Mutational analysis of a minibinder against a probable molybdenum cofactor guanylyltransferase

Target, the probable molybdenum cofactor guanylyltransferase of Methanothermobacter thermautotrophicus: MSELDSVAVLCGGRGRRMGSDKGLLLMDDRPFIEIITAKLLGHFSDVLVVLRDTDQAGTYRGILDDRVRILTDELPGAGPLGGIYTALGNISGDAALFLPCDAPLVTDEFLVNMKECFRRLGDSCDAIVPWGDDGPEPLHAVYSARVRGTVEALLSKNKRRVGTLIESINSCRIAAIRLDPTLQSFRNFNRPEDLRI

Starting minibinder, 93 residues: SMTAKELAKLMLELINMEDGDEAVNIFAEVIASNGYELVSKKGSFKGDEEDLEEIENYLSENWDRYLKTIKESEDPEQTAEDLMEKFLDEFMQ

Computed backbone of the complex, before any changes:
């Protein structure tokens, strides 16, 4: 039985003109990406960060533990599906957990529970997707490497939403609260002050 | 030119489409039809056709989150306007 040993953080942003680099936002004087990857290294042997380009990669190399692999997006201009495609082509196993870089409160419970879900469902599902009250969490999900062909097909039709990917494959649903009863893992933050609740 | 309020009205018209990828493409095409002329509370600017793919990717990345944020809101119209101000701010930087 394969274990879920790969995790990828999507942190490439949107391009030169649009978007802030959310991985560099600070919580308690630490960049989000450093906080997230430090936790992931305690749970996964294959930790990847997918970035937009080599300039961003240079900045992140100075922040991240040497054990974290930095990838640059192989499909520039393809949005989040490009990051998924890139990571899945570079993992050491057959699937990876994906996380966004703007969710620094990811919990140990979420990570452990997702690994357990993968042990039960990984052979029968193309993706394992948390599902909350307001729908899916497609960027907190496990994707099999075998979905890369579907990603290519979607992009060839100018379909770029990750929601469209999960609709196109055999996606298995897991209630978000079953993965993390606090739901903190799914909170996204655009500014440091948004961390106060 | 298009303001955050005008973009918010467009978003609310498109957010209920079953095909979210088509909604994003229409949104981006309306921006293009207005010459990429955009106005926020912080100023105005004009892009060009080289910005279309980046706008489509930005909207594709955020569309599902926009749906979630608006759906959870007690004031969808103001929420959409606030989201479009943030969109414009990021586009301008």
């Amino acid at each position: 039985m394969s274990e879920l040993d790969s995790v990828a953080v999507l942190c490439g942003g949107r391009g030169r003109r649009m978007g802030s680099d959310k991985g560099l936002l600070l919580m308690d004087d630490r960049p989000f990406i450093e906080i997230i990857t430090a936790k992931l290294l305690g749970h996964f042997s294959d930790v990847l960060v997918v970035l937009r380009d080599t300039d961003q990669a240079g900045t992140y190399r100075g922040i991240l533990d040497d054990r974290v692999r930095i990838l640059t997006d192989e499909l520039p201009g393809a949005g989040p599906l490009g990051g998924i495609y890139t990571a899945l082509g570079n993992i050491s196993g057959d699937a990876a957990l994906f996380l966004p870089c703007d969710a620094p409160l990811v919990t140990d419970e979420f990570l452990v529970n997702m690994k357990e879900c993968f042990r039960r469902l990984g052979d029968s599902c193309d993706a394992i997707v948390p599902w909350g009250d307001d729908g899916p969490e497609p960027l907190h999900a496990v994707y099999s490497a075998r979905v890369r062909g579907t990603v290519e097909a979607l992009l060839s039709k100018n379909k770029r939403r990750v929601g469209t990917l999960i609709e196109s494959i055999n996606s298995c649903r897991i209630a978000a609260i079953r993965l993390d009863p606090t739901l903190q893992s799914f909170r996204n933050f655009n500014r440091p002050e948004d961390l106060r609740i | 030119s298009m303001t955050a309020k005008e973009l918010a009205k467009l978003m609310l018209e498109l957010i209920n489409m079953e095909d979210g990828d088509e909604a994003v493409n229409i949104f981006a095409e309306v921006i293009a039809s207005n010459g990429y002329e955009l106005v926020s509370k912080k100023g105005s600017f004009k892009g060009d056709e080289e910005d279309l793919e980046e706008i489509e990717n930005y909207l594709s990345e955020n569309w599902d989150r926009y749906l979630k944020t608006i759906k959870e809101s007690e004031d969808p119209e103001q929420t959409a306007e606030d989201l479009m101000e943030k969109f414009l701010d990021e586009f301008m930087q």

The site was basic and made mostly of loops. It comprised the target's arginine-rich Arg14–Gly19 loop, which includes Met18, the glycine-rich Pro76–Pro80 stretch, a basic segment within Asn158–Thr164, and the acidic Asp133 and Asp134. The binder faced it mainly with its acidic helix 3, supported by helix 2 and the C-terminus. All structures and changes in binding described here were computed, and none was measured. Each variant was compared with its parent, the best design up to that point, and all mutations were in the binder.

1. Lys71Asn scored below the parent. Lys71, in helix 3, had no persistent contact with the target, yet the variant could not be placed reliably. The contacts did not explain the loss.

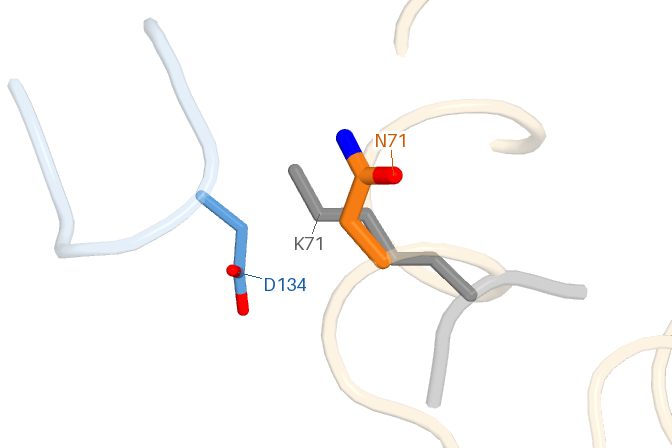
Lys71Asn near target Asp134, with the old side chain in gray, the new one in orange and the target in blue. These views use one predicted model apiece and draw its polar contacts as dashes; the text counts only contacts that most of the models share.

2. With Arg65Gly, predicted affinity fell. Arg65 of helix 3 had only grazed target Asn188, but the glycine variant had no well-defined binding mode. Glycine is a poor helix former and may have destabilized the main binding helix.

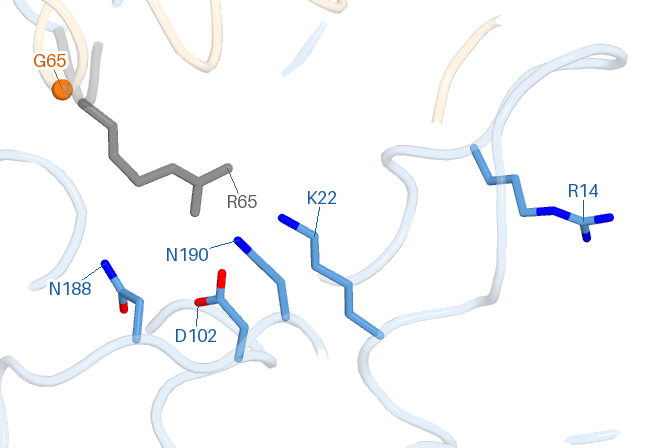
Arg65Gly with target Arg14, Lys22, Asp102, Asn188 and Asn190.

3. Glu54Asp scored about level with the parent and was not kept. Glu54, in helix 3, had lain along the target's arginine-rich loop, hydrogen bonding to the backbone of Arg17 and Met18. The shorter aspartate bonded to the backbone of Gly15 and Arg16 instead, and nearby contacts rearranged. The loop appeared able to hold a carboxylate at either length.

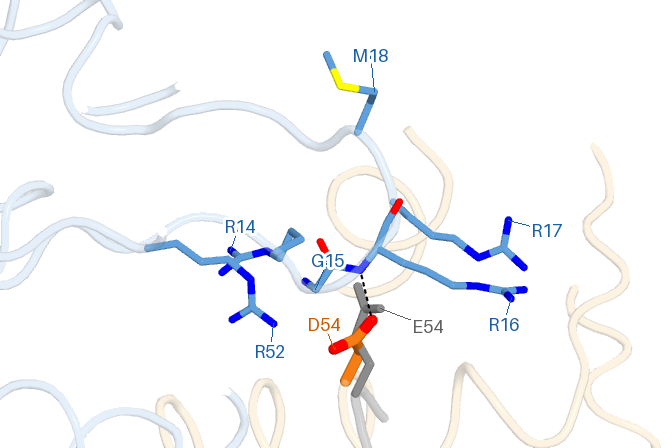
Glu54Asp with target Arg14 through Met18 and Arg52.

4. Gly20Ala + Val24Ile + Met92Lys scored above the parent and was carried forward. In helix 2, Ala20 and Ile24 both rested against target Arg161, where the smaller residues had made little or no contact. Near the C-terminus, Met92 had lacked a steady partner, whereas Lys92 hydrogen bonded to target Gly15 and Arg17, partly backbone to backbone, despite lying near the like charge of Arg14. Either region could have supplied the gain, as no mutation was tested alone.

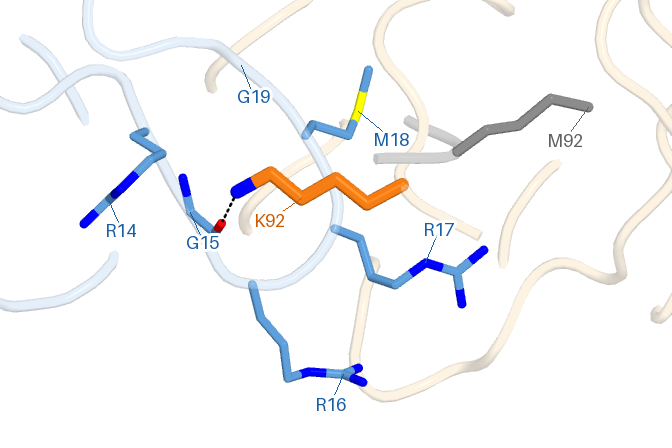
Met92Lys with the target loop from Arg14 to Gly19.

5. Predicted affinity fell sharply with Glu56Asp. In the parent, Glu56 of helix 3 had formed a hydrogen bond to target Asn158 and a salt bridge to target Arg160. The variant gave no dependable complex. Because the charge was conserved, aspartate's shorter reach or lower helix propensity was the likelier cause.

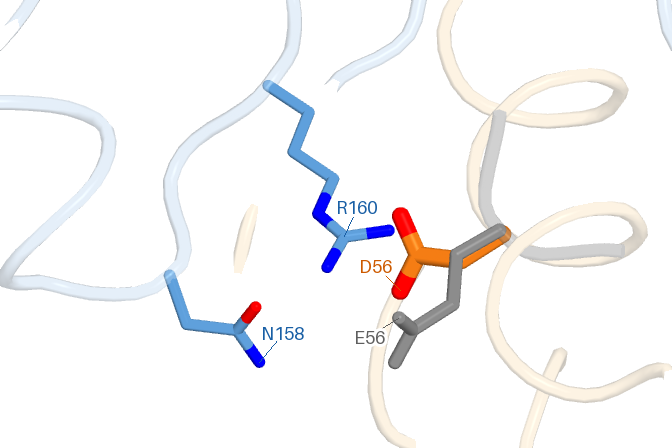
Glu56Asp with target Asn158 and Arg160.

6. Asn57Lys scored far below the parent. Asn57, in helix 3, had hydrogen bonded to target Arg160 and to the backbone of target Gly77 and Gly79. With lysine, the binder's position became uncertain. A compact, neutral amide suits exposed backbone, whereas lysine was probably too long and brought positive charge toward Arg160.

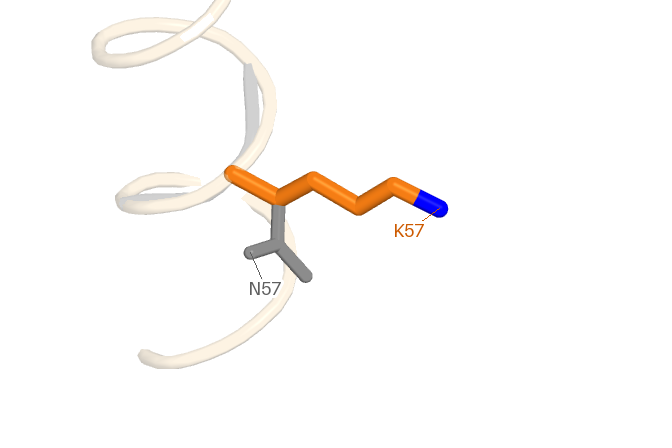
Asn57Lys, with the parent overlaid on the new pose and no target residue near enough to draw.

7. Phe91Leu left predicted affinity essentially unchanged, and phenylalanine was retained. In the binder's C-terminal loop, Phe91 had contacted target Arg17 and Met18. Leucine kept only Met18, while binder Phe45 picked up Arg17 and binder Asp48 paired with target Arg16. An aliphatic side chain thus seemed sufficient to cover the methionine.

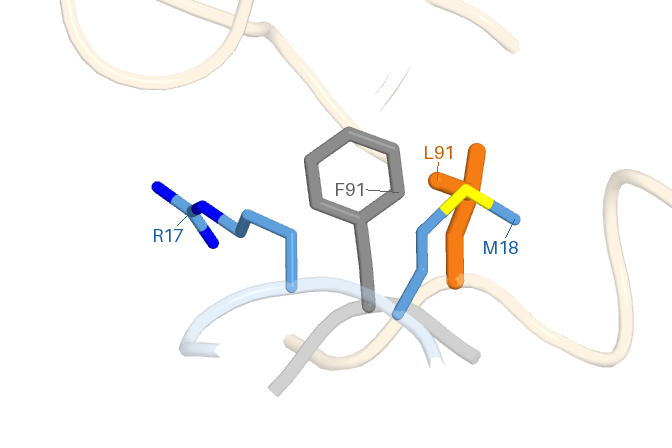
Phe91Leu with target Arg17 and Met18.

8. Ile31Leu + Glu72Asp + Phe91Leu scored far below the parent. Ile31 of helix 2 had made no lasting target contact, Glu72 of helix 3 had sat near the like-charged target Asp134, and Phe91 had covered target Arg17 and Met18. No reliable complex emerged. Phe91Leu had been neutral alone, which pointed to the other mutations or to the combination, but the contacts offered no explanation.

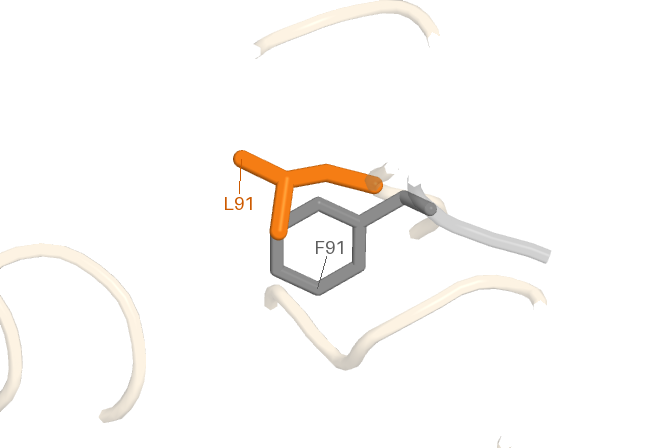
Phe91Leu, with the parent superposed on the new pose and no target residue within drawing range.

9. For Glu50Tyr, predicted affinity fell. Glu50 of helix 3 had formed a salt bridge with target Arg16, whereas tyrosine only brushed Arg16 and Arg17. The binder shifted, and its Glu49 replaced its Asp51 as the partner of target Arg17. The new pairing apparently did not make up for removing an acid beside this basic loop.

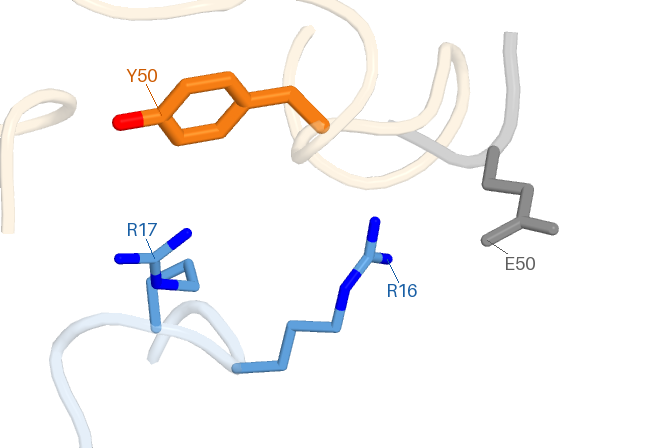
Glu50Tyr with target Arg16 and Arg17, the parent overlaid on the new pose.

10. Asp51Asn + Lys68Asn + Lys92Phe scored below the parent. In helix 3, position 51 traded salt bridges with target Arg16 and Arg17 for a hydrogen bond to Arg17, and position 68 went from resting on target Asp134 to bonding with its backbone. Phe92 lost the lysine's hydrogen bonds and only skimmed target Arg17 and Met18. A looser hold on the arginine-rich loop was a plausible cause, although the mutations were not separated.

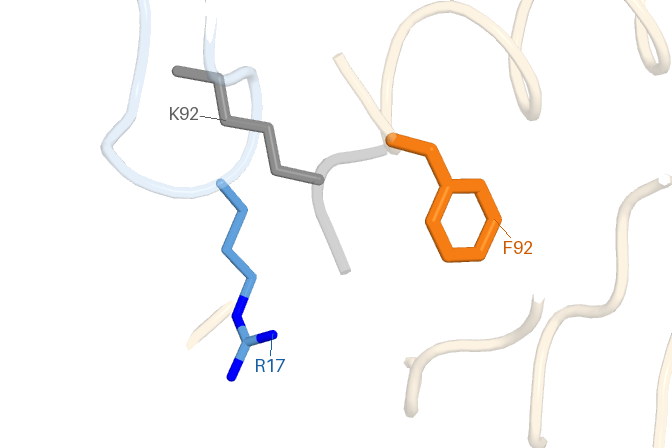
Lys92Phe with target Arg17, the parent overlaid on the new pose.

11. Asn25Leu + Glu54Arg + Lys68Trp produced a large fall in predicted affinity. Asn25 of helix 2 had hydrogen bonded to target Asn158, Glu54 had bound the backbone of target Arg16 and Arg17, and Lys68 had lain against target Asp134. The variant had no settled orientation. Arginine cannot replace a carboxylate as an acceptor for backbone amides, which made Glu54Arg a reasonable but unproven suspect.

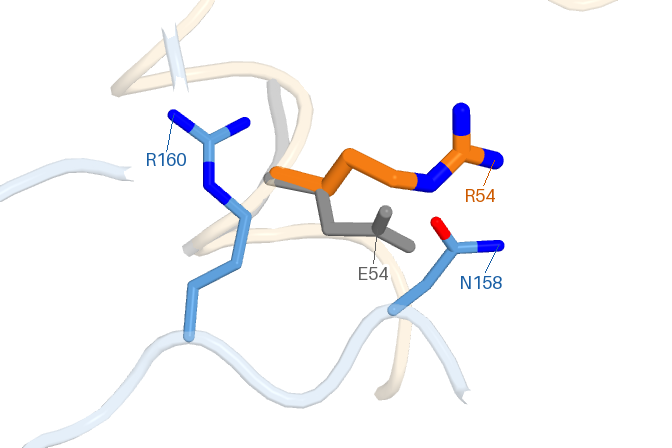
Glu54Arg with target Asn158 and Arg160, the parent overlaid on the new pose.

12. Ile24Tyr + Tyr58Leu + Glu61Phe scored far below the parent. Ile24 had contacted target Arg161, while in helix 3 Tyr58 had covered target Met18 and Glu61 had lightly touched target Pro80. The variant could not be positioned with confidence. The new rings may have crowded the interface, or leucine may have covered Met18 poorly, but these effects could not be distinguished.

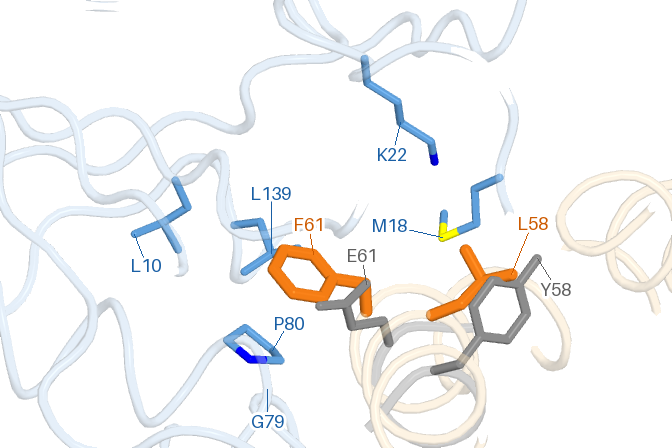
Tyr58Leu and Glu61Phe with target Leu10, Met18, Lys22, Gly79, Pro80 and Leu139.

13. With Asp21Met, predicted affinity fell steeply. From helix 2, Asp21 had formed a salt bridge with target Arg161 and hydrogen bonds to target Thr164 and the backbone of Arg160 and Arg161. Methionine is uncharged and a poor acceptor, and the variant gave no credible complex. Asp21 therefore appeared to anchor this side of the site.

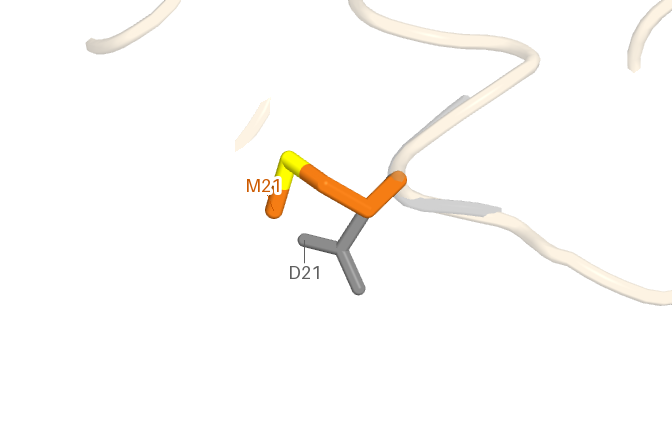
Asp21Met, with the parent overlaid on the new pose and no target residue close enough to show.

14. Ile26Lys + Tyr36Leu + Glu72Asp scored slightly above the parent and replaced it. Position 26 in helix 2 and position 36 in a loop had no steady target contact before or after. Asp72 no longer lay close to target Asp134, and the binder shifted, its Ser44 gaining a backbone hydrogen bond with target Arg17. Reduced repulsion may have helped, but Glu72Asp had also been present in variant 8 and could not be credited alone.

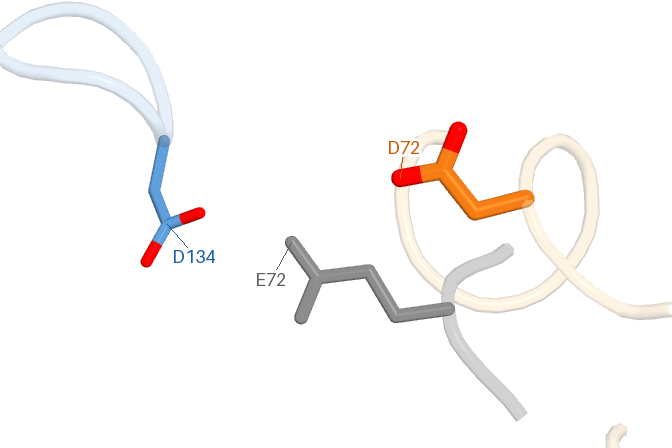
Glu72Asp with target Asp134.

15. Asp21Leu + Gly43Glu + Tyr58Val scored far below the parent. Asp21 had hydrogen bonded to target Arg160 and Thr164, Gly43 of strand 2 had just reached target Arg17, and Tyr58 had rested on target Met18. The variant's binding mode was unresolved. Given the result for Asp21Met, losing the aspartate may have been enough, although the other mutations could have contributed.

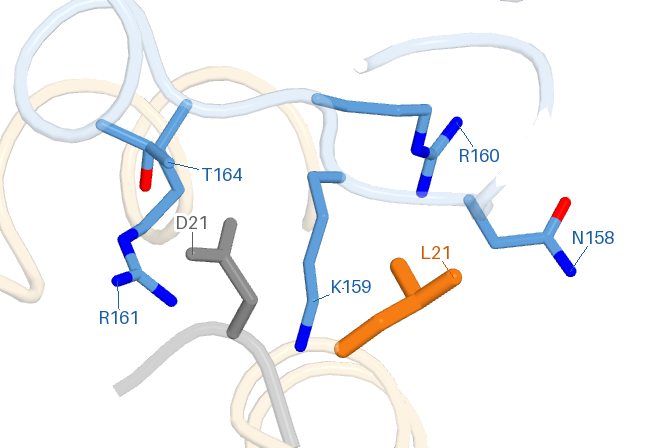
Asp21Leu with target Asn158 through Arg161 and Thr164.

16. Predicted affinity rose with Glu56His, which was carried forward. Histidine gave up the glutamate's hydrogen bond to target Asn158 and salt bridge to Arg160, and lay against Arg160 instead. Elsewhere, binder Lys68 gained a salt bridge with target Asp134, and binder Glu54 and Lys92 bonded to the backbone of target Met18 and Arg17, respectively, while some other hydrogen bonds were lost. Together with Glu56Asp, this suggested that reach and fit against Arg160 mattered more here than negative charge.

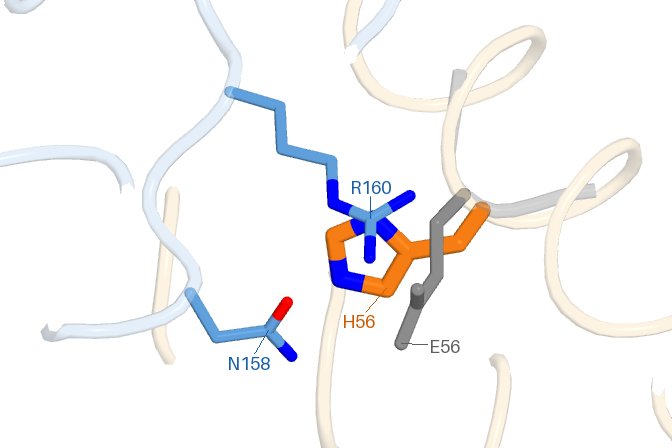
Glu56His with target Asn158 and Arg160.

17. Ile31Leu + Thr79Val + Phe91Leu scored below the parent. Positions 31 and 79, in helices 2 and 4, had no stable target contact in either design, and Leu91 still reached target Met18. However, the bonds that binder Glu54 and Lys92 had gained in variant 16 disappeared, as did the contact of binder Phe45 with target Arg17. Ile31Leu and Phe91Leu had also occurred together in variant 8, hinting at altered packing within the binder, but Ile31Leu was never tested alone.

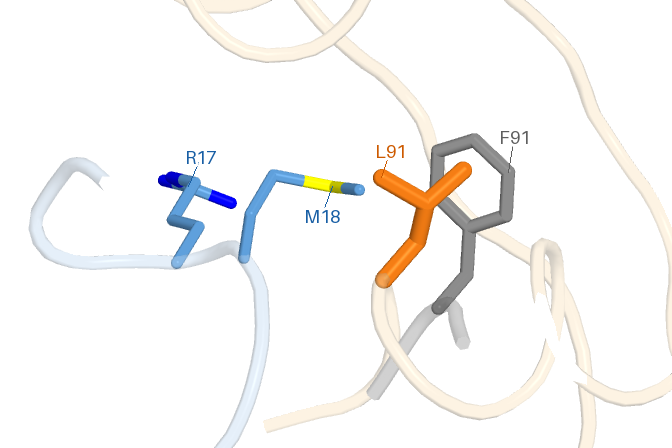
Phe91Leu beside target Arg17 and Met18.

The best design was variant 16, which carried Gly20Ala + Val24Ile + Ile26Lys + Tyr36Leu + Glu56His + Glu72Asp + Met92Lys. It scored far above the starting design, and its interface was predicted with moderate confidence.

Final sequence: SMTAKELAKLMLELINMEDADEAINKFAEVIASNGLELVSKKGSFKGDEEDLEEIHNYLSENWDRYLKTIKDSEDPEQTAEDLMEKFLDEFKQ

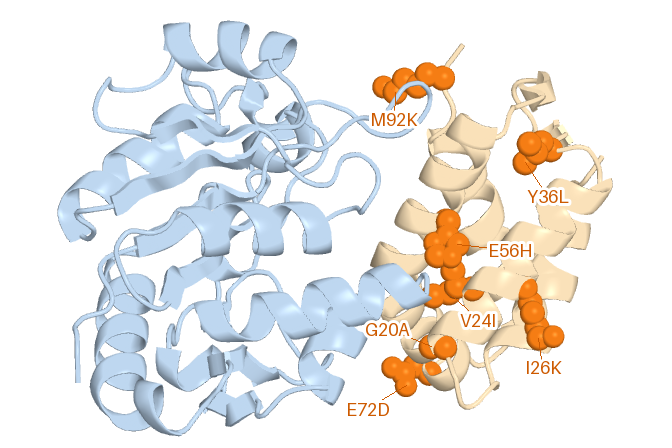
The final complex, with the target in pale blue, the binder in pale orange and side chains that differ from the start as orange spheres.

Overall, the predictions favored a binder that offered carboxylates and small polar groups to the target's arginines and exposed loop backbone. Single mutations gave the clearest support to binder Asp21 at target Arg161 and Thr164, binder Asn57 at target Gly77 and Arg160, and binder Glu50 at target Arg16. Binder Asp51 and an acid of either length at position 54 also held the arginine-rich loop. Position 56 was an exception, where histidine against target Arg160 was preferred to glutamate, and aspartate was strongly disfavored.

Around this polar core, the favored models covered target Met18 with binder Tyr58, Phe87 and Phe91, with leucine tolerated at 91 as a single change. They also placed nonpolar binder Ala20 and Ile24 against target Arg161 and binder Lys92 along the backbone of target Arg17, although these were supported only as a group. Binder Lys68 complemented the acidic target Asp134.

The predictions disfavored hydrophobic residues at binder position 21, lysine at 57, tyrosine at 50, and combinations that included arginine at 54, a smaller residue at 58 or leucine at 31. They also favored keeping Arg65 and Lys71 in helix 3, even though those residues made little or no contact with the target.